# Stepwise mutation of a nanobody against a ComF family protein

The target was a ComF family protein from Oceanospirillaceae.

Target sequence: MICGRCLKKPPAFDNCSAAFAYRFPLDQLIPRIKYRDSPADLGWLAEAMALELRGTSLPDVLIPVPLAPARLRRRGYNQAELLAARLGRHFSIPLDRHSLTKPRDTRHQMALAGAERRRNLKDAFRWEGTSYRHIALVDDVMTTGTTVNVIAALLKKSGIERVDVWVLARTPEPGD

Starting nanobody, numbered sequentially rather than by an antibody scheme: EVQLVESGGGLVQAGGSLRLSCVASGIILINRLNAWYRQPPGNERDWVATIYKDRTLYADSVKGRFTVSRDNAKNTLYLQMNSLEPEDTATYYCWDLRKQIWGQGTLVTVSS

Here is the predicted structure of the unmutated complex.
């Protein structure tokens, strides 16, 4: 399924694969697993995710979507990174957790207009990776796809041929 | 086509035990993530327990008293409920992650 209905133009990413719909009761279950004492409990959701992703075109590398610095300090870990690590072990795909970063908080620009806000989000990410042909961005929950679209555009501008998006769950489209 | 059917509910005195069953048809439960939820009278449906392969997870309110399990040969999910309390009174539902479907529910009433 292509997760671009909320975007005004075609997305920069080539494909979005969501393992599950983010609706009741999964929208209660995911947060409860994320905040229990053991990150290992997120791993079994990742294993279930891997089974649903069988048959998709496999990338050369998995890249977790980075958290904002304030969110990472509060939570203590990046769920996207834990998911990507488990998926990488399952599919034998390397994980690159360092080349894509979100070095600064965009909080001070919350009052910006729409076009200026989109440009500010574009500048929030930095790619310093080597030349991959096929990347999959990994995240836990996706709504509009705006963040992954900005990242995909950055990666494409850097010469990456194909950028897929792998998410554990997405918000259902109307009529689902 | 695809159905989950709960059974085993009933009236039980506080301190008692019940075993709920959820029989699946149209899907094979092995290697699936399944859960039990419950809806107390007049309240929202709340999570109780989850099973995936040999891993289980429980709500704090039932930990140590309830056990979720699966019999692959019978394609059936179980919830063993021990040391029942009046607060456990609810309609209990089973759920399958992959199909995002519910059973019809089975009523458990715990009297003092």
């Amino acid at each position: 399924m292509i997760c671009g209905r909320c975007l005004k133009k075609p997305p920069a990413f080539d494909n979005c694969s969501a393992a599950f719909a983010y609706r009741f009761p999964l929208d209660q279950l995911i947060p409860r697993i994320k905040y229990r004492d053991s990150p290992a409990d997120l791993g079994w959701l990742a294993e279930a995710m891997a089974l649903e992703l069988r048959g998709t075109s496999l990338p050369d590398v998995l890249i977790p979507v980075p958290l904002a610095p304030a969110r990472l300090r509060r939570r203590g870990y990046n769920q996207a990174e834990l998911l990507a690590a488990r998926l990488g072990r399952h599919f034998s795909i390397p994980l690159d957790r360092h080349s894509l970063t979100k070095p600064r908080d965009t909080r001070h620009q919350m009052a910006l207009a729409g076009a200026e806000r989109r440009r500010n989000l574009k500048d929030a990410f930095r790619w310093e990776g080597t030349s991959y042909r096929h990347i999959a961005l990994v995240d836990d929950v996706m709504t509009t796809g705006t963040t992954v679209n900005v990242i995909a555009a950055l990666l494409k501008k850097s010469g990456i041929e194909r950028v897929d998006v792998w998410v554990l769950a997405r918000t259902p489209e109307p009529g689902d | 086509e695809v159905q989950l059917v709960e059974s085993g509910g009933g009236l039980v005195q506080a301190g008692g035990s019940l075993r709920l069953s959820c029989v699946a048809s149209g899907i094979i439960l092995i290697n699936r993530l399944n859960a039990w939820y419950r809806q107390p009278p007049g309240n929202e449906r709340d999570w109780v327990a989850t099973i995936y392969k040999d891993r289980t997870l429980y709500a704090d309110s039932v930990k140590g008293r309830f056990t979720v399990s699966r019999d692959n040969a019978k394609n059936t999910l179980y919830l063993q409920m021990n040391s029942l309390e009046p607060e456990d009174t609810a309609t209990y539902y089973c759920w399958d992650l992959r199909k995002q479907i519910w059973g019809q529910g089975t009523l458990v009433t715990v009297s003092s």

All structures and binding changes described here were computational predictions, not experimental observations.

## Step 1: p.Ile51Tyr and p.Arg55Leu

In the binder's CDR2, Ile51 had no stable target contact, while Arg55 formed a salt bridge with target Asp41. When p.Ile51Tyr and p.Arg55Leu were applied, binding was predicted to weaken. The variant could not be placed reliably. Removing the salt bridge may have contributed, but the mutations were not separated. The starting design remained the template.

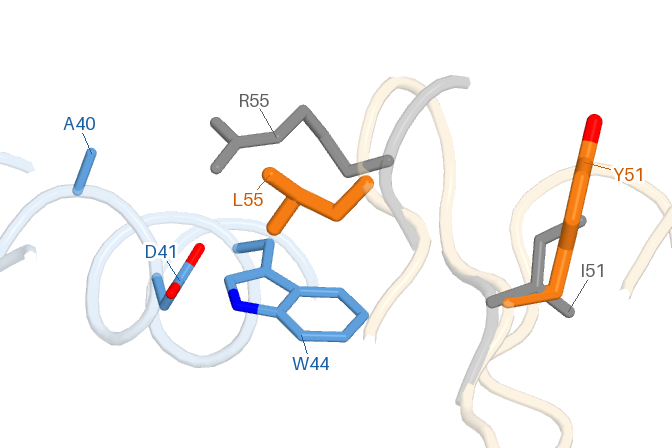
Mutations p.Ile51Tyr and p.Arg55Leu, overlaid on the template pose near target Ala40, Asp41 and Trp44, with old side chains gray, new ones orange and target residues blue. Throughout, dashed lines are the polar contacts of just the one model drawn; the text follows the consensus of the predictions, so the two can differ.

## Step 2: p.Leu97Tyr

CDR3 Leu97 rested against target Phe20 and Leu26. In the p.Leu97Tyr variant, the binder's modelled hold was weaker. No dependable binding geometry emerged; tyrosine may have been too bulky or polar for this hydrophobic patch.

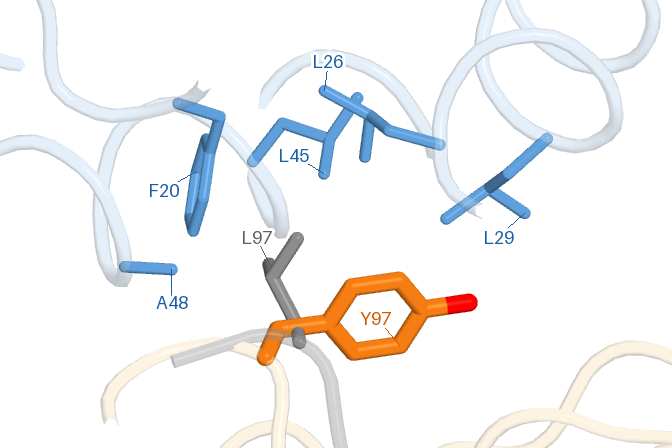
Mutation p.Leu97Tyr with target Phe20, Leu26, Leu29, Leu45 and Ala48.

## Step 3: p.Asn31Val

CDR1 Asn31 lacked a persistent target contact. The p.Asn31Val variant showed essentially unchanged predicted binding and was not retained. Valine only grazed target Leu51, probably too lightly to matter.

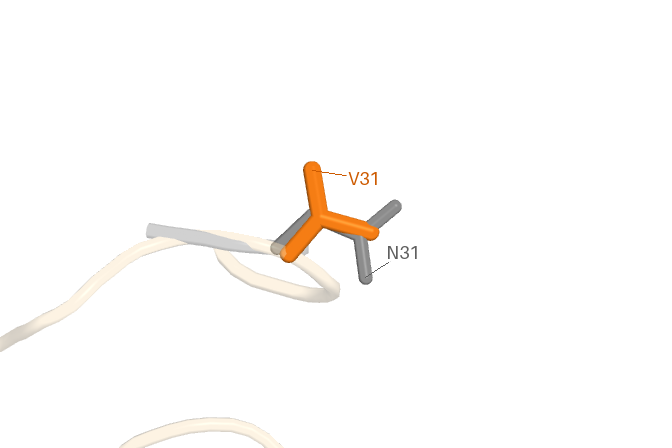
Close-up of p.Asn31Val.

## Step 4: p.Tyr52Ile

CDR2 Tyr52 lay against target Trp44 and Glu47. When p.Tyr52Ile was applied, binding was predicted to strengthen greatly, and the variant became the template.

Ile52 contacted target Ile33, Asp41 and Trp44. Binder Thr50 and Arg55 gained contacts with target Leu29 and Ala40, respectively, while binder Lys53 lost its salt bridge to target Glu47. The smaller, branched side chain may have allowed a closer fit that outweighed this loss.

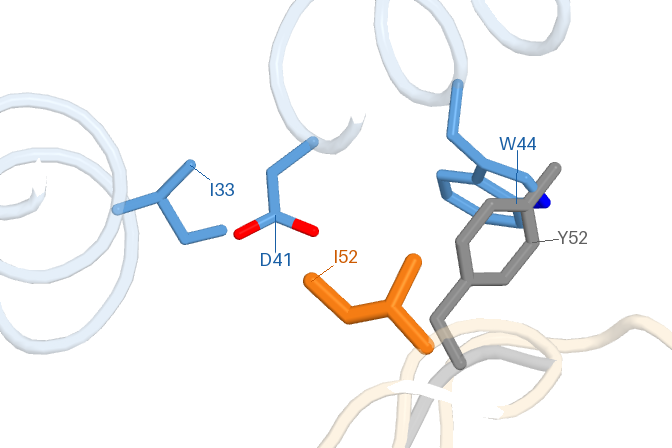
Mutation p.Tyr52Ile with target Ile33, Asp41 and Trp44, the earlier binder overlaid on the variant's pose.

## Step 5: p.Arg55Gln

Binder Arg55 hydrogen-bonded to target Ser38, contacted Ala40 and formed a salt bridge with Asp41. In the p.Arg55Gln variant, the computed hold on the target was weaker. Glutamine merely brushed those residues, and the hydrogen bonds from binder Tyr37 to target Pro25 and binder Trp47 to target Gln28 disappeared. A new bond from binder Gln100 to the target's Ala21 backbone apparently did not offset the lost polar anchoring.

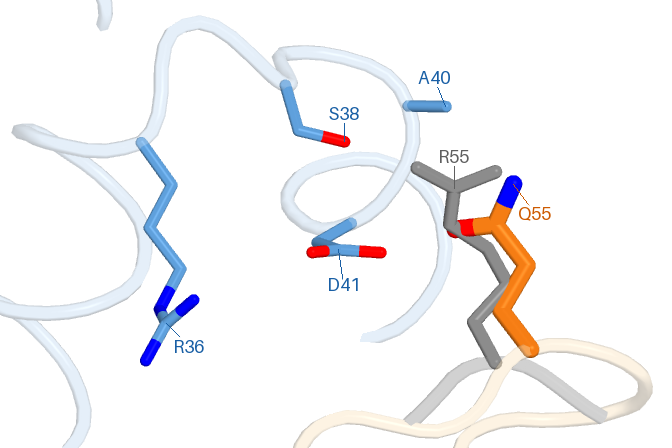
Mutation p.Arg55Gln with target Arg36, Ser38, Ala40 and Asp41.

## Step 6: p.Arg32Asp and p.Lys53Asn

CDR1 Arg32 skimmed target Trp44, and CDR2 Lys53 leaned on it. The variant carrying p.Arg32Asp and p.Lys53Asn showed greatly improved predicted binding and became the template.

Asp32 now packed against Trp44, whereas Asn53 only grazed target Ala40 and Asp41. Binder Tyr37 switched its hydrogen bond from the target's Pro25 backbone to Gln28. Binder Trp95 and Gln100 gained contacts with target Leu29 and Phe20, respectively, although binder Leu33 loosened from Leu29. This suggested a resettling of the interface, which this step alone could not assign to either mutation.

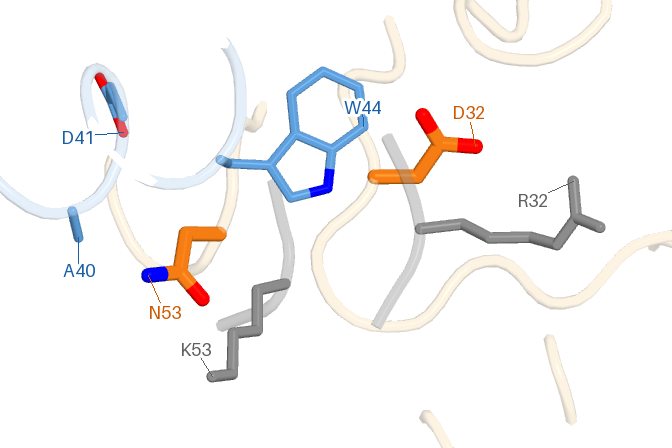
Mutations p.Arg32Asp and p.Lys53Asn with target Ala40, Asp41 and Trp44.

## Step 7: p.Arg98Leu

CDR3 Arg98 lay against target Trp44. With p.Arg98Leu applied, binding was expected to weaken. Leucine contacted target Phe20 instead, and binder Asp32 also lost its packing with Trp44. Reduced coverage of the tryptophan probably cost more than was recovered at Phe20 or by binder Ile52 regaining target Ile33.

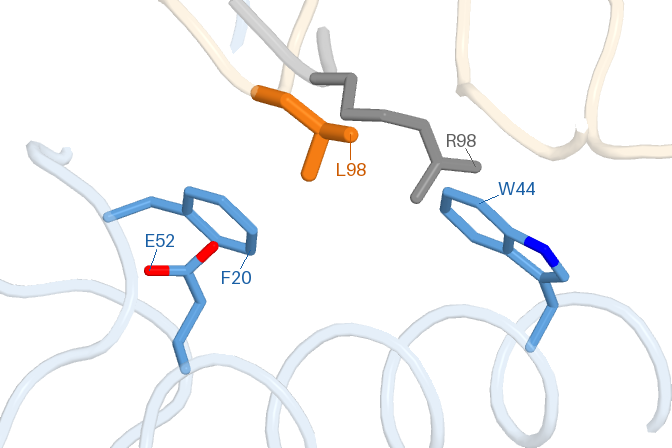
Mutation p.Arg98Leu with target Phe20, Trp44 and Glu52.

## Step 8: p.Arg55Ser

Binder Arg55 still hydrogen-bonded to target Ser38 and paired with Asp41. In the p.Arg55Ser variant, the predicted hold was about the same, and the template was kept. Serine hydrogen-bonded to Asp41, while binder Asn53 and Leu57 gained contacts with target Trp44 and Arg36, respectively. A polar bond to Asp41 therefore seemed sufficient here without a positive charge.

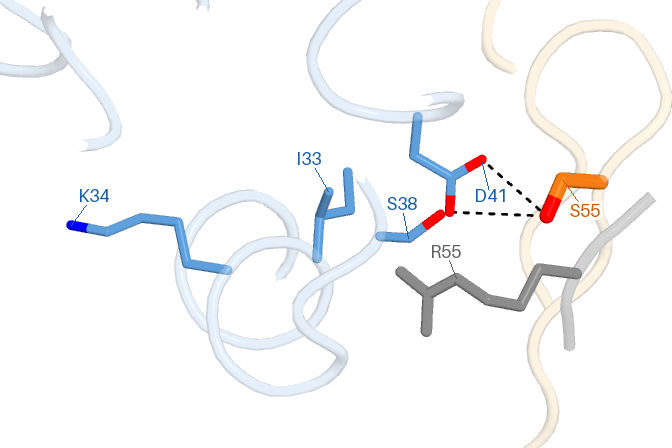
Mutation p.Arg55Ser with target Ile33, Lys34, Ser38 and Asp41.

## Step 9: p.Asp54Gly

CDR2 Asp54 made no lasting target contact. The p.Asp54Gly variant showed roughly unchanged computed binding and was set aside. Glycine made no lasting contact either, consistent with a position outside the interface.

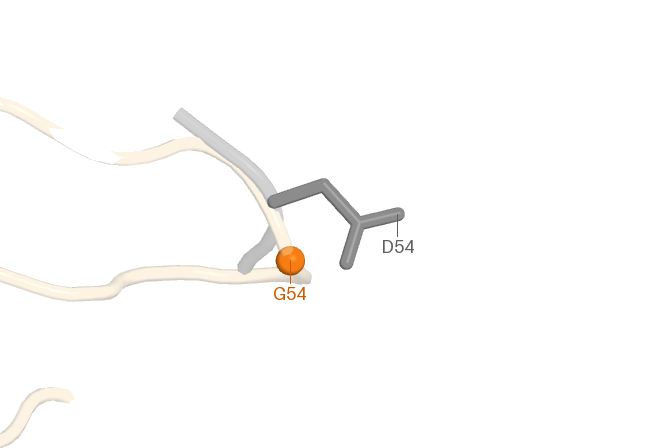
Close-up of p.Asp54Gly.

## Step 10: p.Thr50Ser

CDR2 Thr50 lightly touched target Leu29. When p.Thr50Ser was applied, binding was predicted to stay much the same, and threonine was retained. Serine kept the marginal contact, suggesting that the threonine methyl group contributed little.

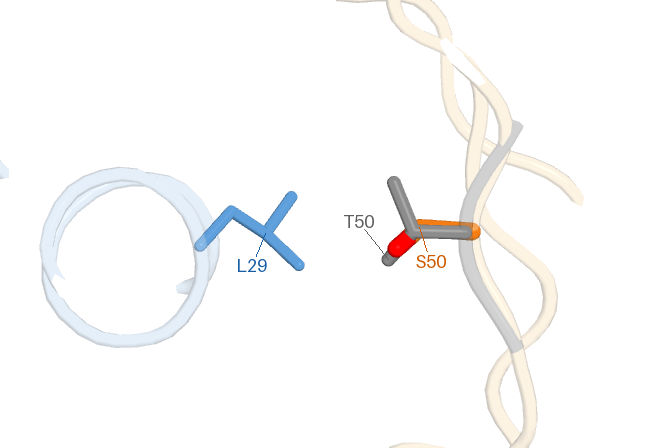
Mutation p.Thr50Ser with target Leu29.

## Step 11: p.Leu97Arg

Binder Leu97 nestled against target Phe20, Leu26 and Trp44. In the p.Leu97Arg variant, the modelled hold was far weaker. The complex had no reliable arrangement, plausibly because a long, charged side chain was costly to bury among nonpolar residues.

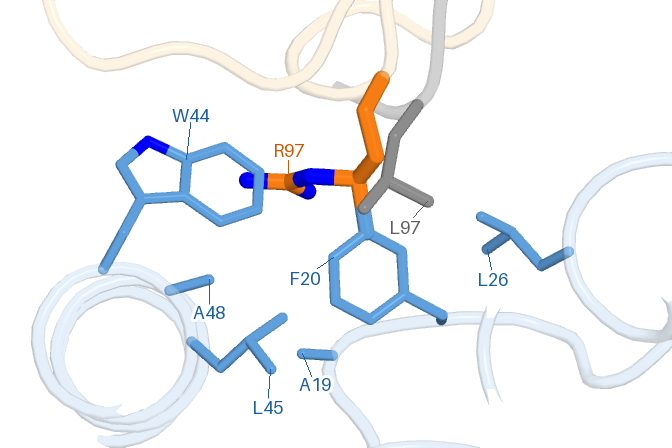
Mutation p.Leu97Arg with target Phe20, Leu26, Trp44 and neighbouring residues.

## Step 12: p.Asp32Arg

Binder Asp32 rested on target Trp44, and p.Asp32Arg restored the original residue while keeping Asn53. The variant showed sharply reduced predicted binding.

Arginine only skimmed Trp44. Binder Tyr37 returned its hydrogen bond to the target's Pro25 backbone, binder Trp95 left target Leu29, and binder Gln100 lost its bond to target Ala21. This partial reversal of step 6 implied that Asp32 supported the rearranged interface.

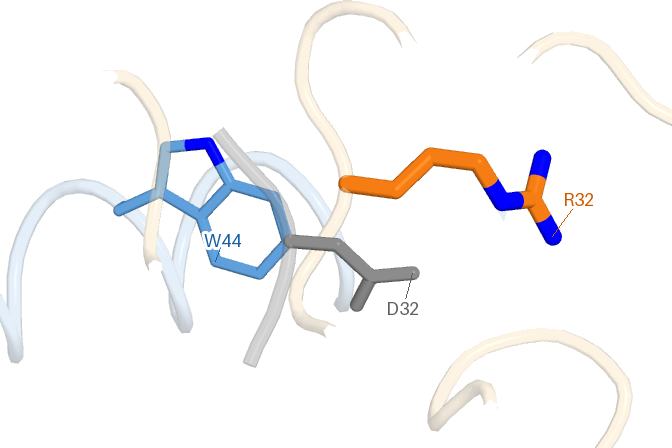
Mutation p.Asp32Arg with target Trp44.

## Step 13: p.Asn31Ser

The backbone of binder Asn31 hydrogen-bonded to target Trp44. With p.Asn31Ser applied, binding was expected to persist largely unchanged, and the template stood. Serine made only glancing contact with Trp44, so the bond appeared dispensable.

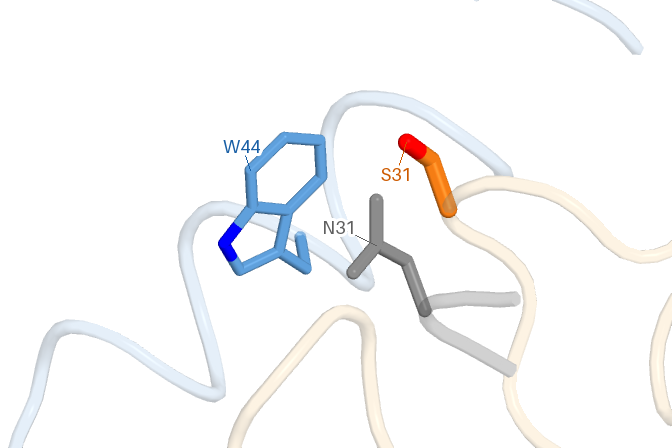
Mutation p.Asn31Ser with target Trp44.

## Step 14: p.Thr50Gly

Binder Thr50 had only marginal contact with target Leu29. In the p.Thr50Gly variant, the predicted hold was much weaker. Glycine made no stable contact, binder Gln100 lost its packing with target Phe20, and binder Asn53 reached target Trp44. These changes hardly explained so large an effect. Because serine was tolerated, glycine may have made the base of CDR2 too flexible.

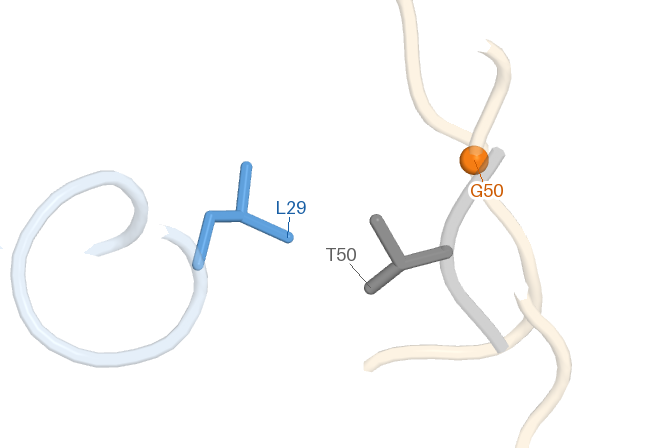
Mutation p.Thr50Gly with target Leu29.

## Step 15: p.Leu33Phe

CDR1 Leu33 only just reached target Leu29, Ile33 and Trp44. The p.Leu33Phe variant showed improved predicted binding and became the template. Phenylalanine packed against those residues and target Leu45, and binder Tyr37 gained contact with Leu29, although binder Asp32 eased away from Trp44. The larger ring probably filled hydrophobic space that leucine had left open.

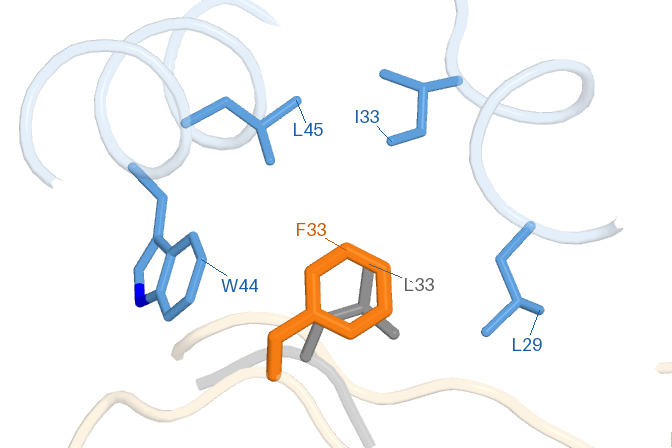
Mutation p.Leu33Phe with target Leu29, Ile33, Trp44 and Leu45.

## Step 16: p.Arg55Phe and p.Arg98Ala

Binder Arg55 made polar bonds to target Ser38 and Asp41, and binder Arg98 contacted target Trp44. When p.Arg55Phe and p.Arg98Ala were applied, binding was predicted to weaken.

Phe55 lay against Ser38 and Asp41 without polar bonds, and Ala98 merely grazed target Phe20. Binder Asn31 lost its hydrogen bond to Trp44, and binder Ile52 its packing there. Either mutation could have been responsible.

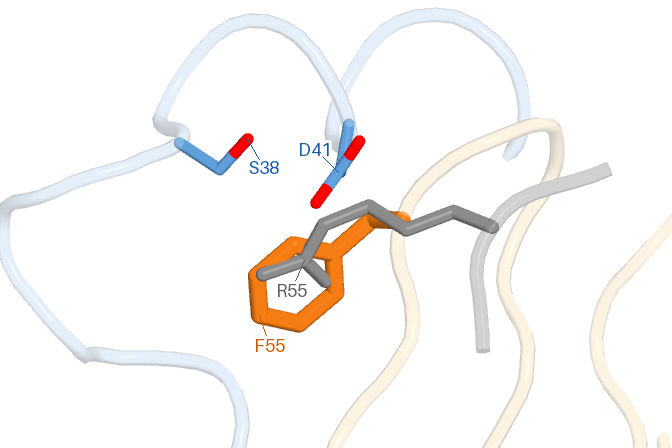
Mutation p.Arg55Phe with target Ser38 and Asp41.

## Step 17: p.Asp32Leu

In this template, binder Asp32 only brushed target Trp44. In the p.Asp32Leu variant, the computed hold was weaker. Leucine packed against Trp44, but binder Ile52 and Arg98 no longer did, and binder Arg55 lost its hydrogen bond to target Ser38. Aspartate's value thus seemed to lie in letting other residues engage, more than in its own contact.

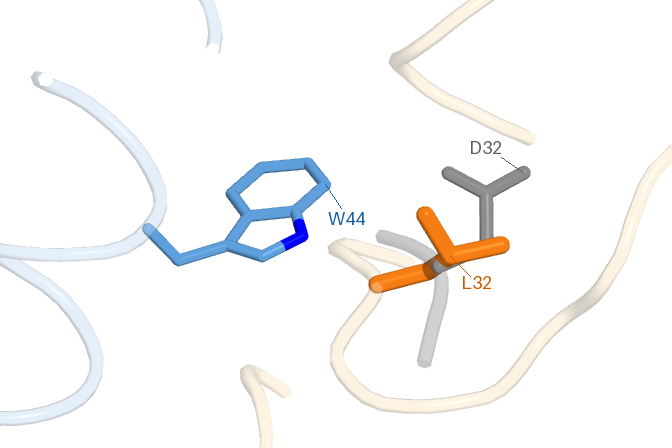
Mutation p.Asp32Leu with target Trp44.

## Final design: p.Arg32Asp, p.Leu33Phe, p.Tyr52Ile and p.Lys53Asn

The template from step 15 was the best overall, with a confidently modelled interface and far better predicted binding than the starting nanobody.

Final sequence: EVQLVESGGGLVQAGGSLRLSCVASGIILINDFNAWYRQPPGNERDWVATIINDRTLYADSVKGRFTVSRDNAKNTLYLQMNSLEPEDTATYYCWDLRKQIWGQGTLVTVSS

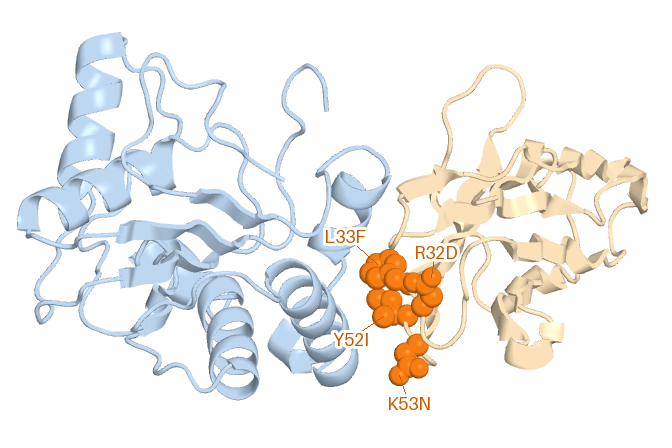
The final complex, with the target pale blue, the binder pale orange and side chains that differ from the start as orange spheres.

The predictions favored close nonpolar coverage of target Trp44 and the surface formed by Phe20, Leu26, Leu29, Ile33 and Leu45. On the binder, this meant an aromatic ring at position 33, compact aliphatic side chains at 52 and 97, and Arg98 alongside the tryptophan. Binder Tyr37, Arg45, Trp47, Trp95, Gln100 and Trp102 carried much of the remaining interface, between target Phe20 and Arg32, but were never varied.

The predictions also favored aspartate at binder position 32, threonine or serine at 50, and a residue at 55 that bonded to target Asp41, as arginine and serine did. Binder positions 31 and 54 tolerated the mutations tried. The choices to avoid were tyrosine or arginine at 97, arginine or leucine at 32, glycine at 50, tyrosine at 52, glutamine at 55 and leucine at 98.